# Review of a minibinder against a Nitrospirota nucleotidyltransferase domain protein

A helical methionine stands out at this site, with three side chains of the starting binder gathered around it. It belongs to the target, a polymerase beta nucleotidyltransferase domain-containing protein from Nitrospirota. All structures and outcomes here are computed predictions, not measurements.

Target sequence: MDDHALIEYLNKSVPGLISLYRFGSQTKGTARLDRDVDLAVLARDPIPAIRRFELAQDIAIQLRRDVDLVDLRSASTVMRMQVLSTGTCLNAPDEQARREFEMYVYSDYGRLNEERRDILKRIAESGVVYGLRCHPQ

Starting binder, 72 residues: NSESLELVEEVFDYVKENYPGGSRTQIVDAILTYLEERGIDVTDSFEASQDYLDTGDFEEFRESVKEIVRRQ

Co-folded model of the target and the binder:
Amino acid sequence: MDDHALIEYLNKSVPGLISLYRFGSQTKGTARLDRDVDLAVLARDPIPAIRRFELAQDIAIQLRRDVDLVDLRSASTVMRMQVLSTGTCLNAPDEQARREFEMYVYSDYGRLNEERRDILKRIAESGVVYGLRCHPQ
Amino acid sequence: NSESLELVEEVFDYVKENYPGGSRTQIVDAILTYLEERGIDVTDSFEASQDYLDTGDFEEFRESVKEIVRRQ
């Protein structure tokens, strides 16, 4: 399954899909051969846990690899920051909603702890990595 | 605070016993969501969670989160 097929599947399967990300060690170039594929989705509404499991298993069958699927609407503040700081946006059907969510996450994280401002600075410095436009579908 | 530390031990013990095949991402998300839902501020756990995602050292992650919560 390539990125286009994955995006197409999730658009059909997740009502109100806003954006899709791939994240984790695989995007750092230090990935191991047997690691899971880490994916994150943002939708208008939270995706129920049973549905997240079903989606991850279906994608895993198609990719022939283990898959983790994070629902950014339901995730903790720290997990949201992990996705945004280490991940790449593969597609954003609703680019405006994506930008608003990302700004909210950065603002929420920074408000909670000024000592974590270095993390936000690293995101700004690596924003060029994230600065590639997602192609709307 | 001792109540928060008990919650940390509880969720780490639960995950260790019930999710031995769980991915590192699922483990971080489950643990931090559990704690956050119970009013524990987990934002200082960013670096500890990143280290766990990189190394897989579950017990190091447990001790780091305990220390973070102890300081609160």

That methionine is target Met79, and its partners are Thr25, Val28 and Asp29 in binder helix 2. The binder loop that follows passes target Leu112, Asn113 and Arg116, and helix 3 sets Phe46 among target Val78, Met81, Gln82, Tyr109 and Ile119. Every replacement is made in the binder, and each design is built on and compared with the reference, the best design so far.

Design 1. Glu36 to Arg reverses the charge of a helix 2 residue that rests against target Ser76. The design ranks lower and is set aside. No reliable pose emerges, so it is unclear whether the charge or the length of arginine is at fault.

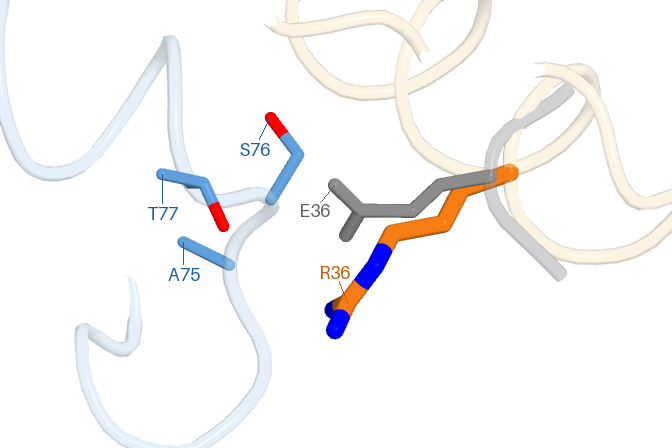
Glu36 to Arg, overlaid on the earlier pose, with the old side chain gray, the new one orange and target Ala75, Ser76 and Thr77 blue. Here and below, any dashes link polar atoms that lie close in one sampled model; the text counts only contacts that most of the models share.

Design 2. Thr43 to Gly removes a loop side chain that lies against target Leu112. This is expected to be a much stronger binder and becomes the reference. The Gly43 backbone hydrogen bonds to target Tyr109, and salt bridges form from binder Asp41 to target Arg116 and from binder Glu47 to target Arg122. Glycine's small size and backbone freedom probably let the loop settle where its acidic neighbors can reach these arginines.

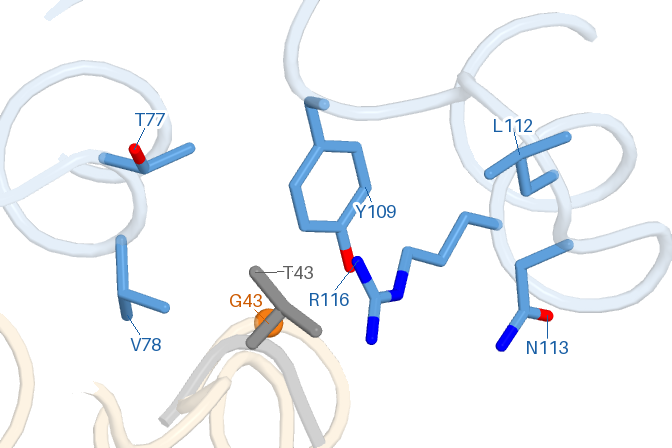
Thr43 to Gly, with target Tyr109, Leu112, Asn113 and Arg116.

Design 3. Ala30 to Tyr puts a large ring at a helix 2 position with no consistent target contact. The replacement is expected to hurt and is dropped. Tyrosine finds no steady partner either, so the contacts do not explain the result.

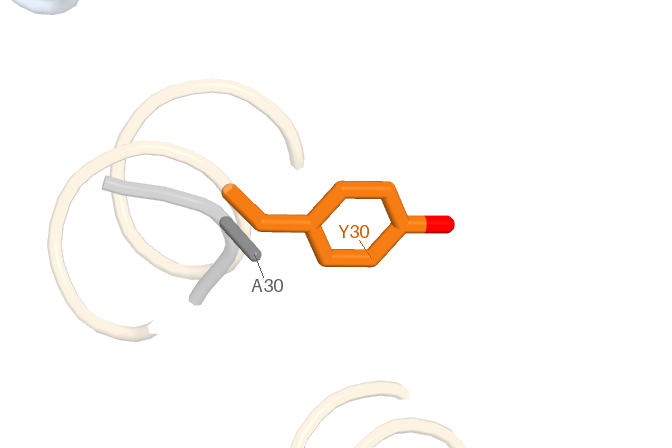
Ala30 to Tyr, with no target residue near enough to show.

Design 4. Gly43 to Ser, Ser45 to Leu and Glu47 to Asp come together. Gly43 bonds through its backbone to target Tyr109, Ser45 grazes target Val78, and Glu47 touches target Ile119 and pairs with Arg122, close to the target's like-charged Glu115. The combination ranks lower, and the reference stands. Ser43 keeps the backbone bond and adds a hydrogen bond to target Arg116, Leu45 remains marginal, and Asp47 keeps the salt bridge. However, binder Gln26, Asp44 and Ser49 lose polar links to target Asp68, Arg116 and Gln82, respectively, suggesting that the local gain costs fit elsewhere.

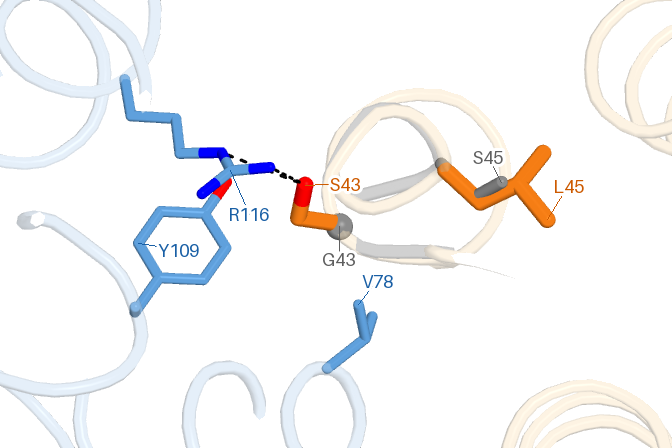
Gly43 to Ser and Ser45 to Leu, with target Val78, Tyr109 and Arg116.

Design 5. Asp44 to Asn is paired with Glu47 to Asp. Loop residue Asp44 bonds to target Asn113 and Arg116, Glu47 meets target Ile119 and Arg122, and both acids lie near target Glu115. The pair is predicted to stabilize the complex and is carried forward. Asn44 gives up its salt bridge but keeps the bond to target Asn113 and rests on Glu115, while Asp47 still pairs with target Arg122. Binder Arg71 now reaches target Glu115, and binder Phe46 trades target Tyr109 for Ile123. Less repulsion around that glutamate is a plausible reason, though neither replacement is tested alone.

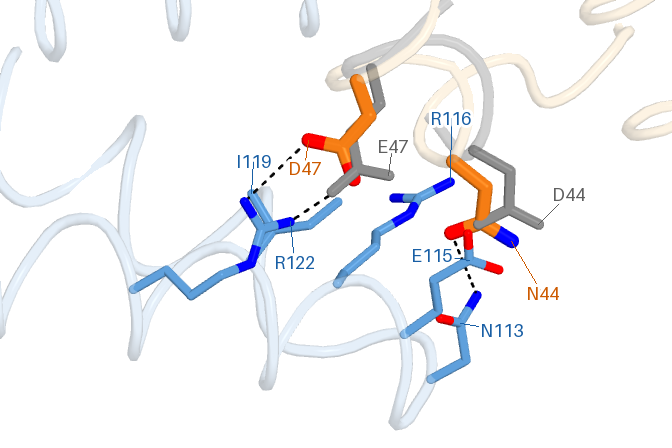
Asp44 to Asn and Glu47 to Asp, with target Asn113, Glu115, Arg116 and Arg122.

Design 6. Thr25 to Leu alters a helix 2 residue that nestles against target Phe23, Asp68 and Met79 and hydrogen bonds to target Asp38. The result is expected to be a much weaker binder and is not kept. Its placement is uncertain, but leucine lacks the hydroxyl and may be too large for this spot.

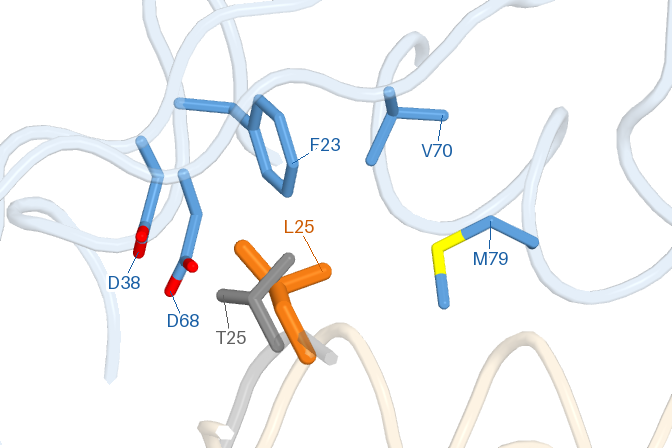
Thr25 to Leu, with target Phe23, Asp38, Asp68 and Met79.

Design 7. Asp29 to Asn neutralizes a helix 2 residue that touches target Ala75 and Met79 and bonds to the backbone of target Ser76. The design ranks far lower, so aspartate stays. Asn29 makes the same contacts, and the only loss is between binder Thr25 and target Asp68, which hardly explains so large a drop.

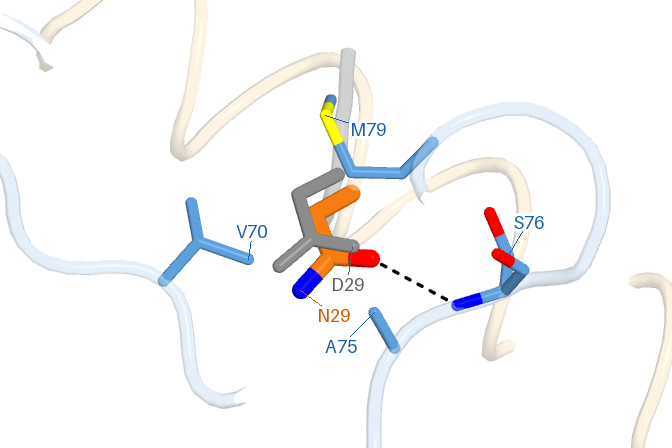
Asp29 to Asn, with target Val70, Ala75, Ser76 and Met79.

Design 8. Gly43 to Gln and Ser45 to Leu in the loop join Asp54 to Tyr in helix 3. Gly43 has its backbone bond to target Tyr109, while the other two only brush target Val78 and Gln26, respectively. The set is predicted to destabilize the complex greatly and is discarded. No dependable pose is available to inspect. Crowding at position 43 is possible, but the replacements cannot be separated.

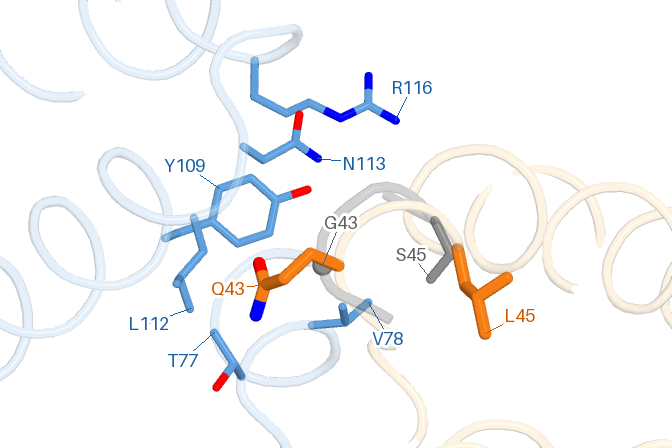
Gly43 to Gln and Ser45 to Leu, with target Val78, Tyr109, Leu112 and Arg116.

Design 9. The replacements are Ser4 to Arg, Gly43 to Ser and Arg71 to Glu. Ser4 in helix 1 has no regular partner, Gly43 bonds to target Tyr109, and Arg71 in helix 4 pairs with target Glu115. Together they are expected to hurt badly, and none is retained. Arg4 and Glu71 make no lasting contact, while Ser43 shifts to target Leu112 and Asn113. Binder helix 2 also loses contacts with target Asp68, Thr77 and Met79. A displaced loop and the broken salt bridge could both contribute.

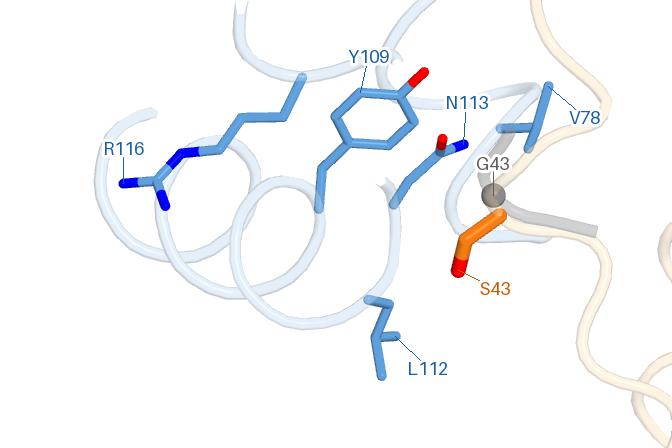
Gly43 to Ser, with target Tyr109, Leu112 and Asn113.

Design 10. Glu36 to Pro, Phe46 to Tyr and Leu53 to Ala span helices 2 and 3. Glu36 touches target Ser76 and bonds to Thr77, Phe46 sits among target Val78, Met81, Gln82, Ile119 and Ile123, and Leu53 leans on target Gln82. The design ranks far lower, leaving the reference in place. It cannot be positioned with confidence. Proline may disturb helix 2, the tyrosine hydroxyl may suit a largely nonpolar pocket poorly, and alanine offers less contact surface.

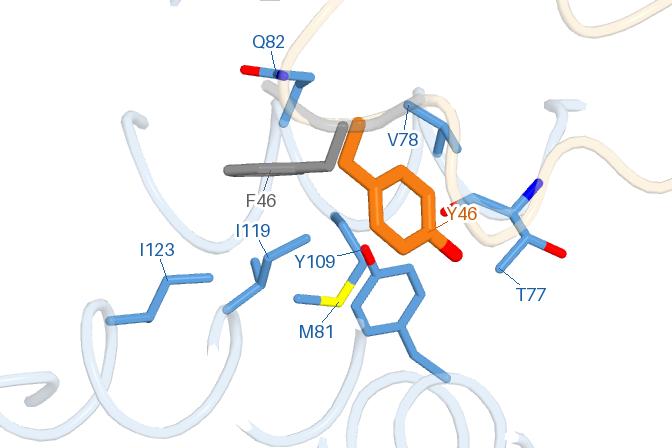
Phe46 to Tyr, overlaid on the earlier pose, with target Val78, Met81, Gln82, Ile119 and Ile123.

Design 11. Gln26 to Met and Val28 to Met in helix 2 accompany Leu53 to Gln in helix 3. Gln26 hydrogen bonds to target Asp68, Val28 touches target Met79, and Leu53 touches target Gln82. This is expected to be a stronger binder and takes over as the reference. Both methionines lie against the same partners, and Gln53 hydrogen bonds to target Gln82. Binder Asp29 and Thr33 gain bonds to target Ser76, although Thr25 loses target Asp38 and Asp68, and Glu36 exchanges a bond to target Thr77 for simple contact. Flexible nonpolar side chains and an amide facing an amide may improve the fit, but the credit belongs to the set.

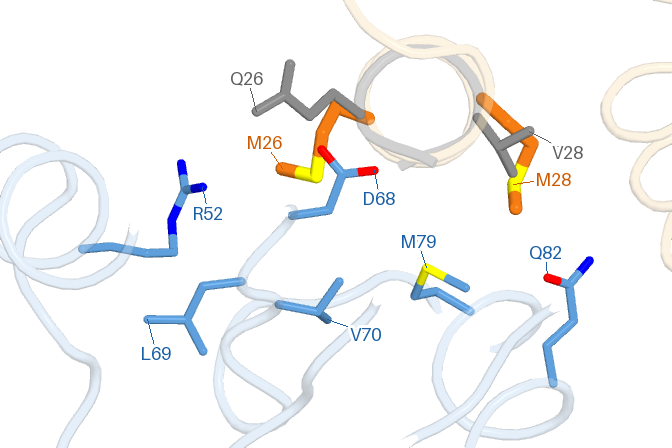
Gln26 to Met and Val28 to Met, with target Asp68, Val70, Met79 and Gln82.

Design 12. Asp29 to Asn returns, now that the aspartate bonds to both backbone and side chain of target Ser76 while touching target Ala75 and Met79. The design ranks about level with the reference, which is retained. Asn29 preserves all these contacts. Set beside design 7, this suggests that the value of the charge depends on the surrounding sequence.

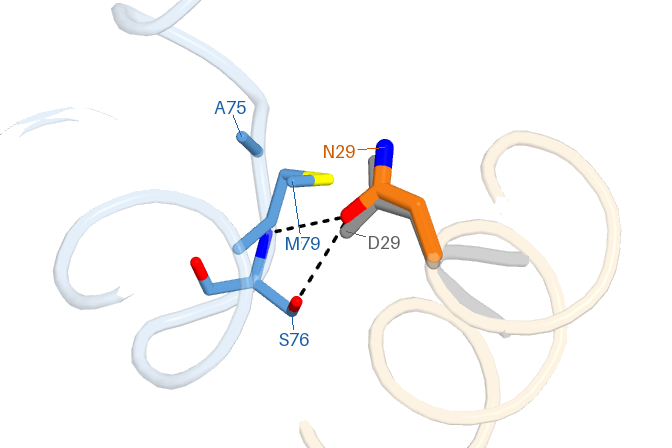
Asp29 to Asn, with target Ala75, Ser76 and Met79.

Design 13. Asp29 to Pro and Leu32 to Phe change the helix 2 residues that bond to target Ser76 and cover target Val78, respectively. They are predicted to destabilize the complex severely and are left behind. The pose is unresolved. Proline cannot make aspartate's side-chain bonds and may kink the helix, while phenylalanine may crowd the target valine.

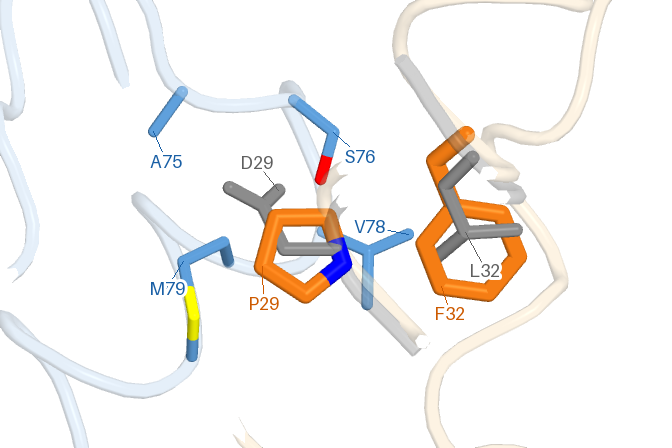
Asp29 to Pro and Leu32 to Phe, overlaid on the earlier pose, with target Ser76, Val78 and Met79.

Design 14. Val42 to Asn, Gly43 to Phe and Asn44 to Gln rewrite the loop. Val42 skims target Thr77 and Val78, Gly43 bonds to target Tyr109, and Asn44 rests on target Glu115. The design ranks far lower and is not adopted. Asn42 stays peripheral, Phe43 lies on target Leu112 without the backbone bond, and Gln44 has no steady partner. Binder Thr25 moves from target Met79 to Asp38 and Asp68, and binder Asp29 loses target Ala75 and the Ser76 backbone. The bulkier loop may be shifting helix 2 as well.

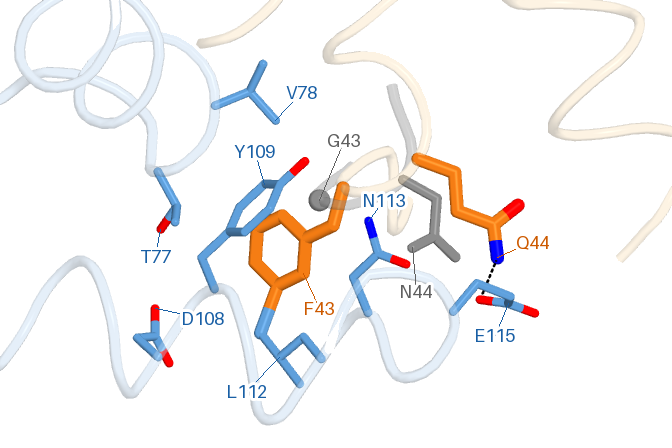
Gly43 to Phe and Asn44 to Gln, with target Tyr109, Leu112, Asn113 and Glu115.

Design 15. Asp29 to Leu puts a hydrocarbon where aspartate touches target Ala75 and Met79 and bonds to Ser76. It is expected to hurt greatly and is dropped, with no trustworthy pose. Because asparagine is tolerated in this same reference, lost hydrogen bonding is a likelier cause than lost charge.

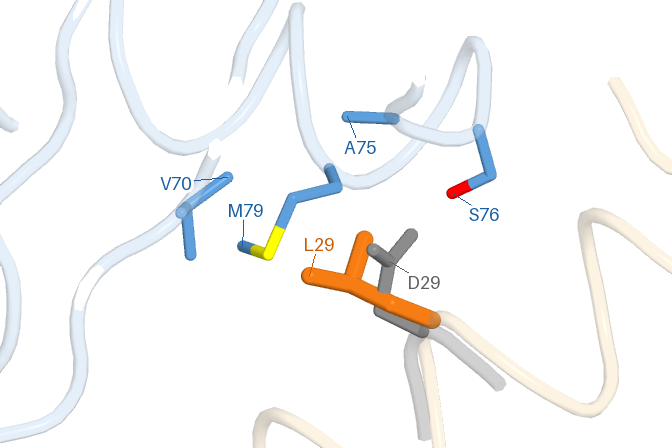
Asp29 to Leu, overlaid on the earlier pose, with target Ala75, Ser76 and Met79.

Design 16. Ser23 to Arg and Asn44 to Trp enlarge two loop residues, the first bonded to target Asp68 and the second touching target Glu115. The result is expected to be a much weaker binder, and the reference holds. Arg23 forms a salt bridge with target Asp68 and bonds to the Val67 backbone, Trp44 covers target Asn113 and Glu115, and binder Thr25 gains bonds to target Asp38 and Asp68. Yet binder Glu36, Gln53 and Arg71 lose contacts with target Thr77, Gln82 and Glu115, respectively, and these losses may outweigh the gains.

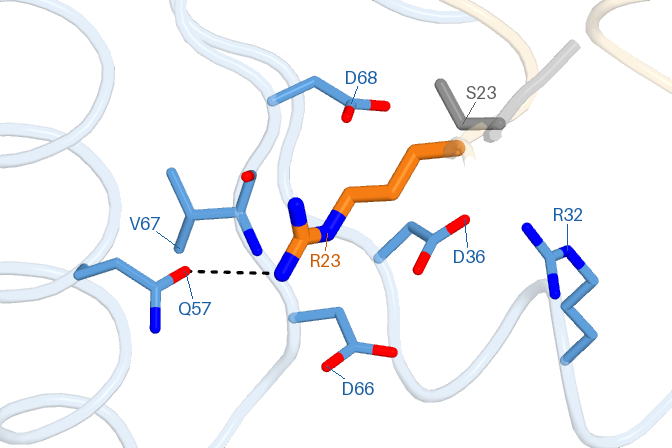
Ser23 to Arg, with target Asp66, Val67 and Asp68.

Design 17. Asp41 to Lys reverses a loop charge that pairs with target Arg116. It is predicted to destabilize the complex sharply and is not kept. Lys41 finds no stable contact, and the salt bridges from binder Asp47 to target Arg122 and binder Arg71 to target Glu115 also disappear. Repulsion from target Arg116 probably loosens this whole charged edge.

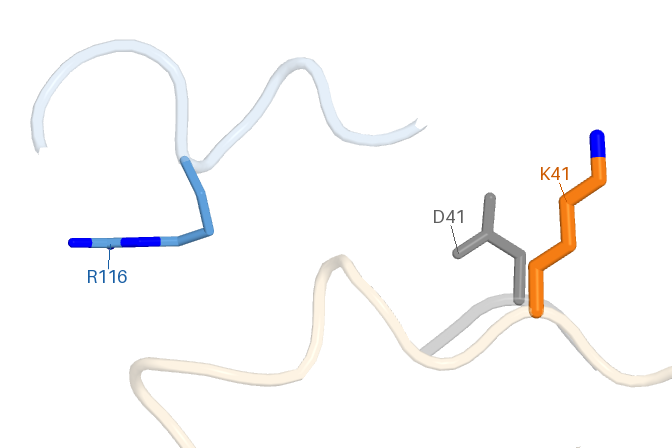
Asp41 to Lys, with target Arg116.

Design 11 is the best overall and ranks far higher than the start, with a confidently predicted interface. It carries Gln26 to Met, Val28 to Met, Thr43 to Gly, Asp44 to Asn, Glu47 to Asp and Leu53 to Gln.

Final binder: NSESLELVEEVFDYVKENYPGGSRTMIMDAILTYLEERGIDVGNSFDASQDYQDTGDFEEFRESVKEIVRRQ

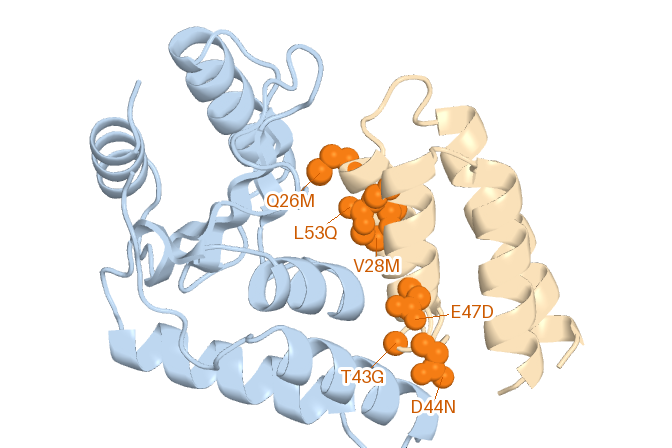
The final complex, with the target pale blue, the binder pale orange and side chains that differ from the start as orange spheres.

The predictions favor a binder whose helix 2 covers target Phe23, Val78 and Met79 with a compact Thr25 and nonpolar residues at 28 and 32, while Met26 lies against target Asp68. Beside this patch, target Ser76 and Thr77 take hydrogen bonds from binder Asp29, Thr33 and Glu36. Position 29 does best with a short polar side chain, and aspartate is more dependable than asparagine. In helix 3, the favored arrangement sets Phe46 against target Met81 and Ile119 and offers Gln53 to target Gln82, though both positions are varied only in combination.

Along the target's charged helix, the predictions favor glycine at binder position 43, acids at 41 and 47 for target Arg116 and Arg122, and a neutral Asn44 and positive Arg71 near target Glu115. They argue against leucine at 25 or 29, tyrosine at 30 and positive charge at 36 or 41. Combined replacements also caution against proline in helix 2 and bulky loop residues, even where these add contacts of their own.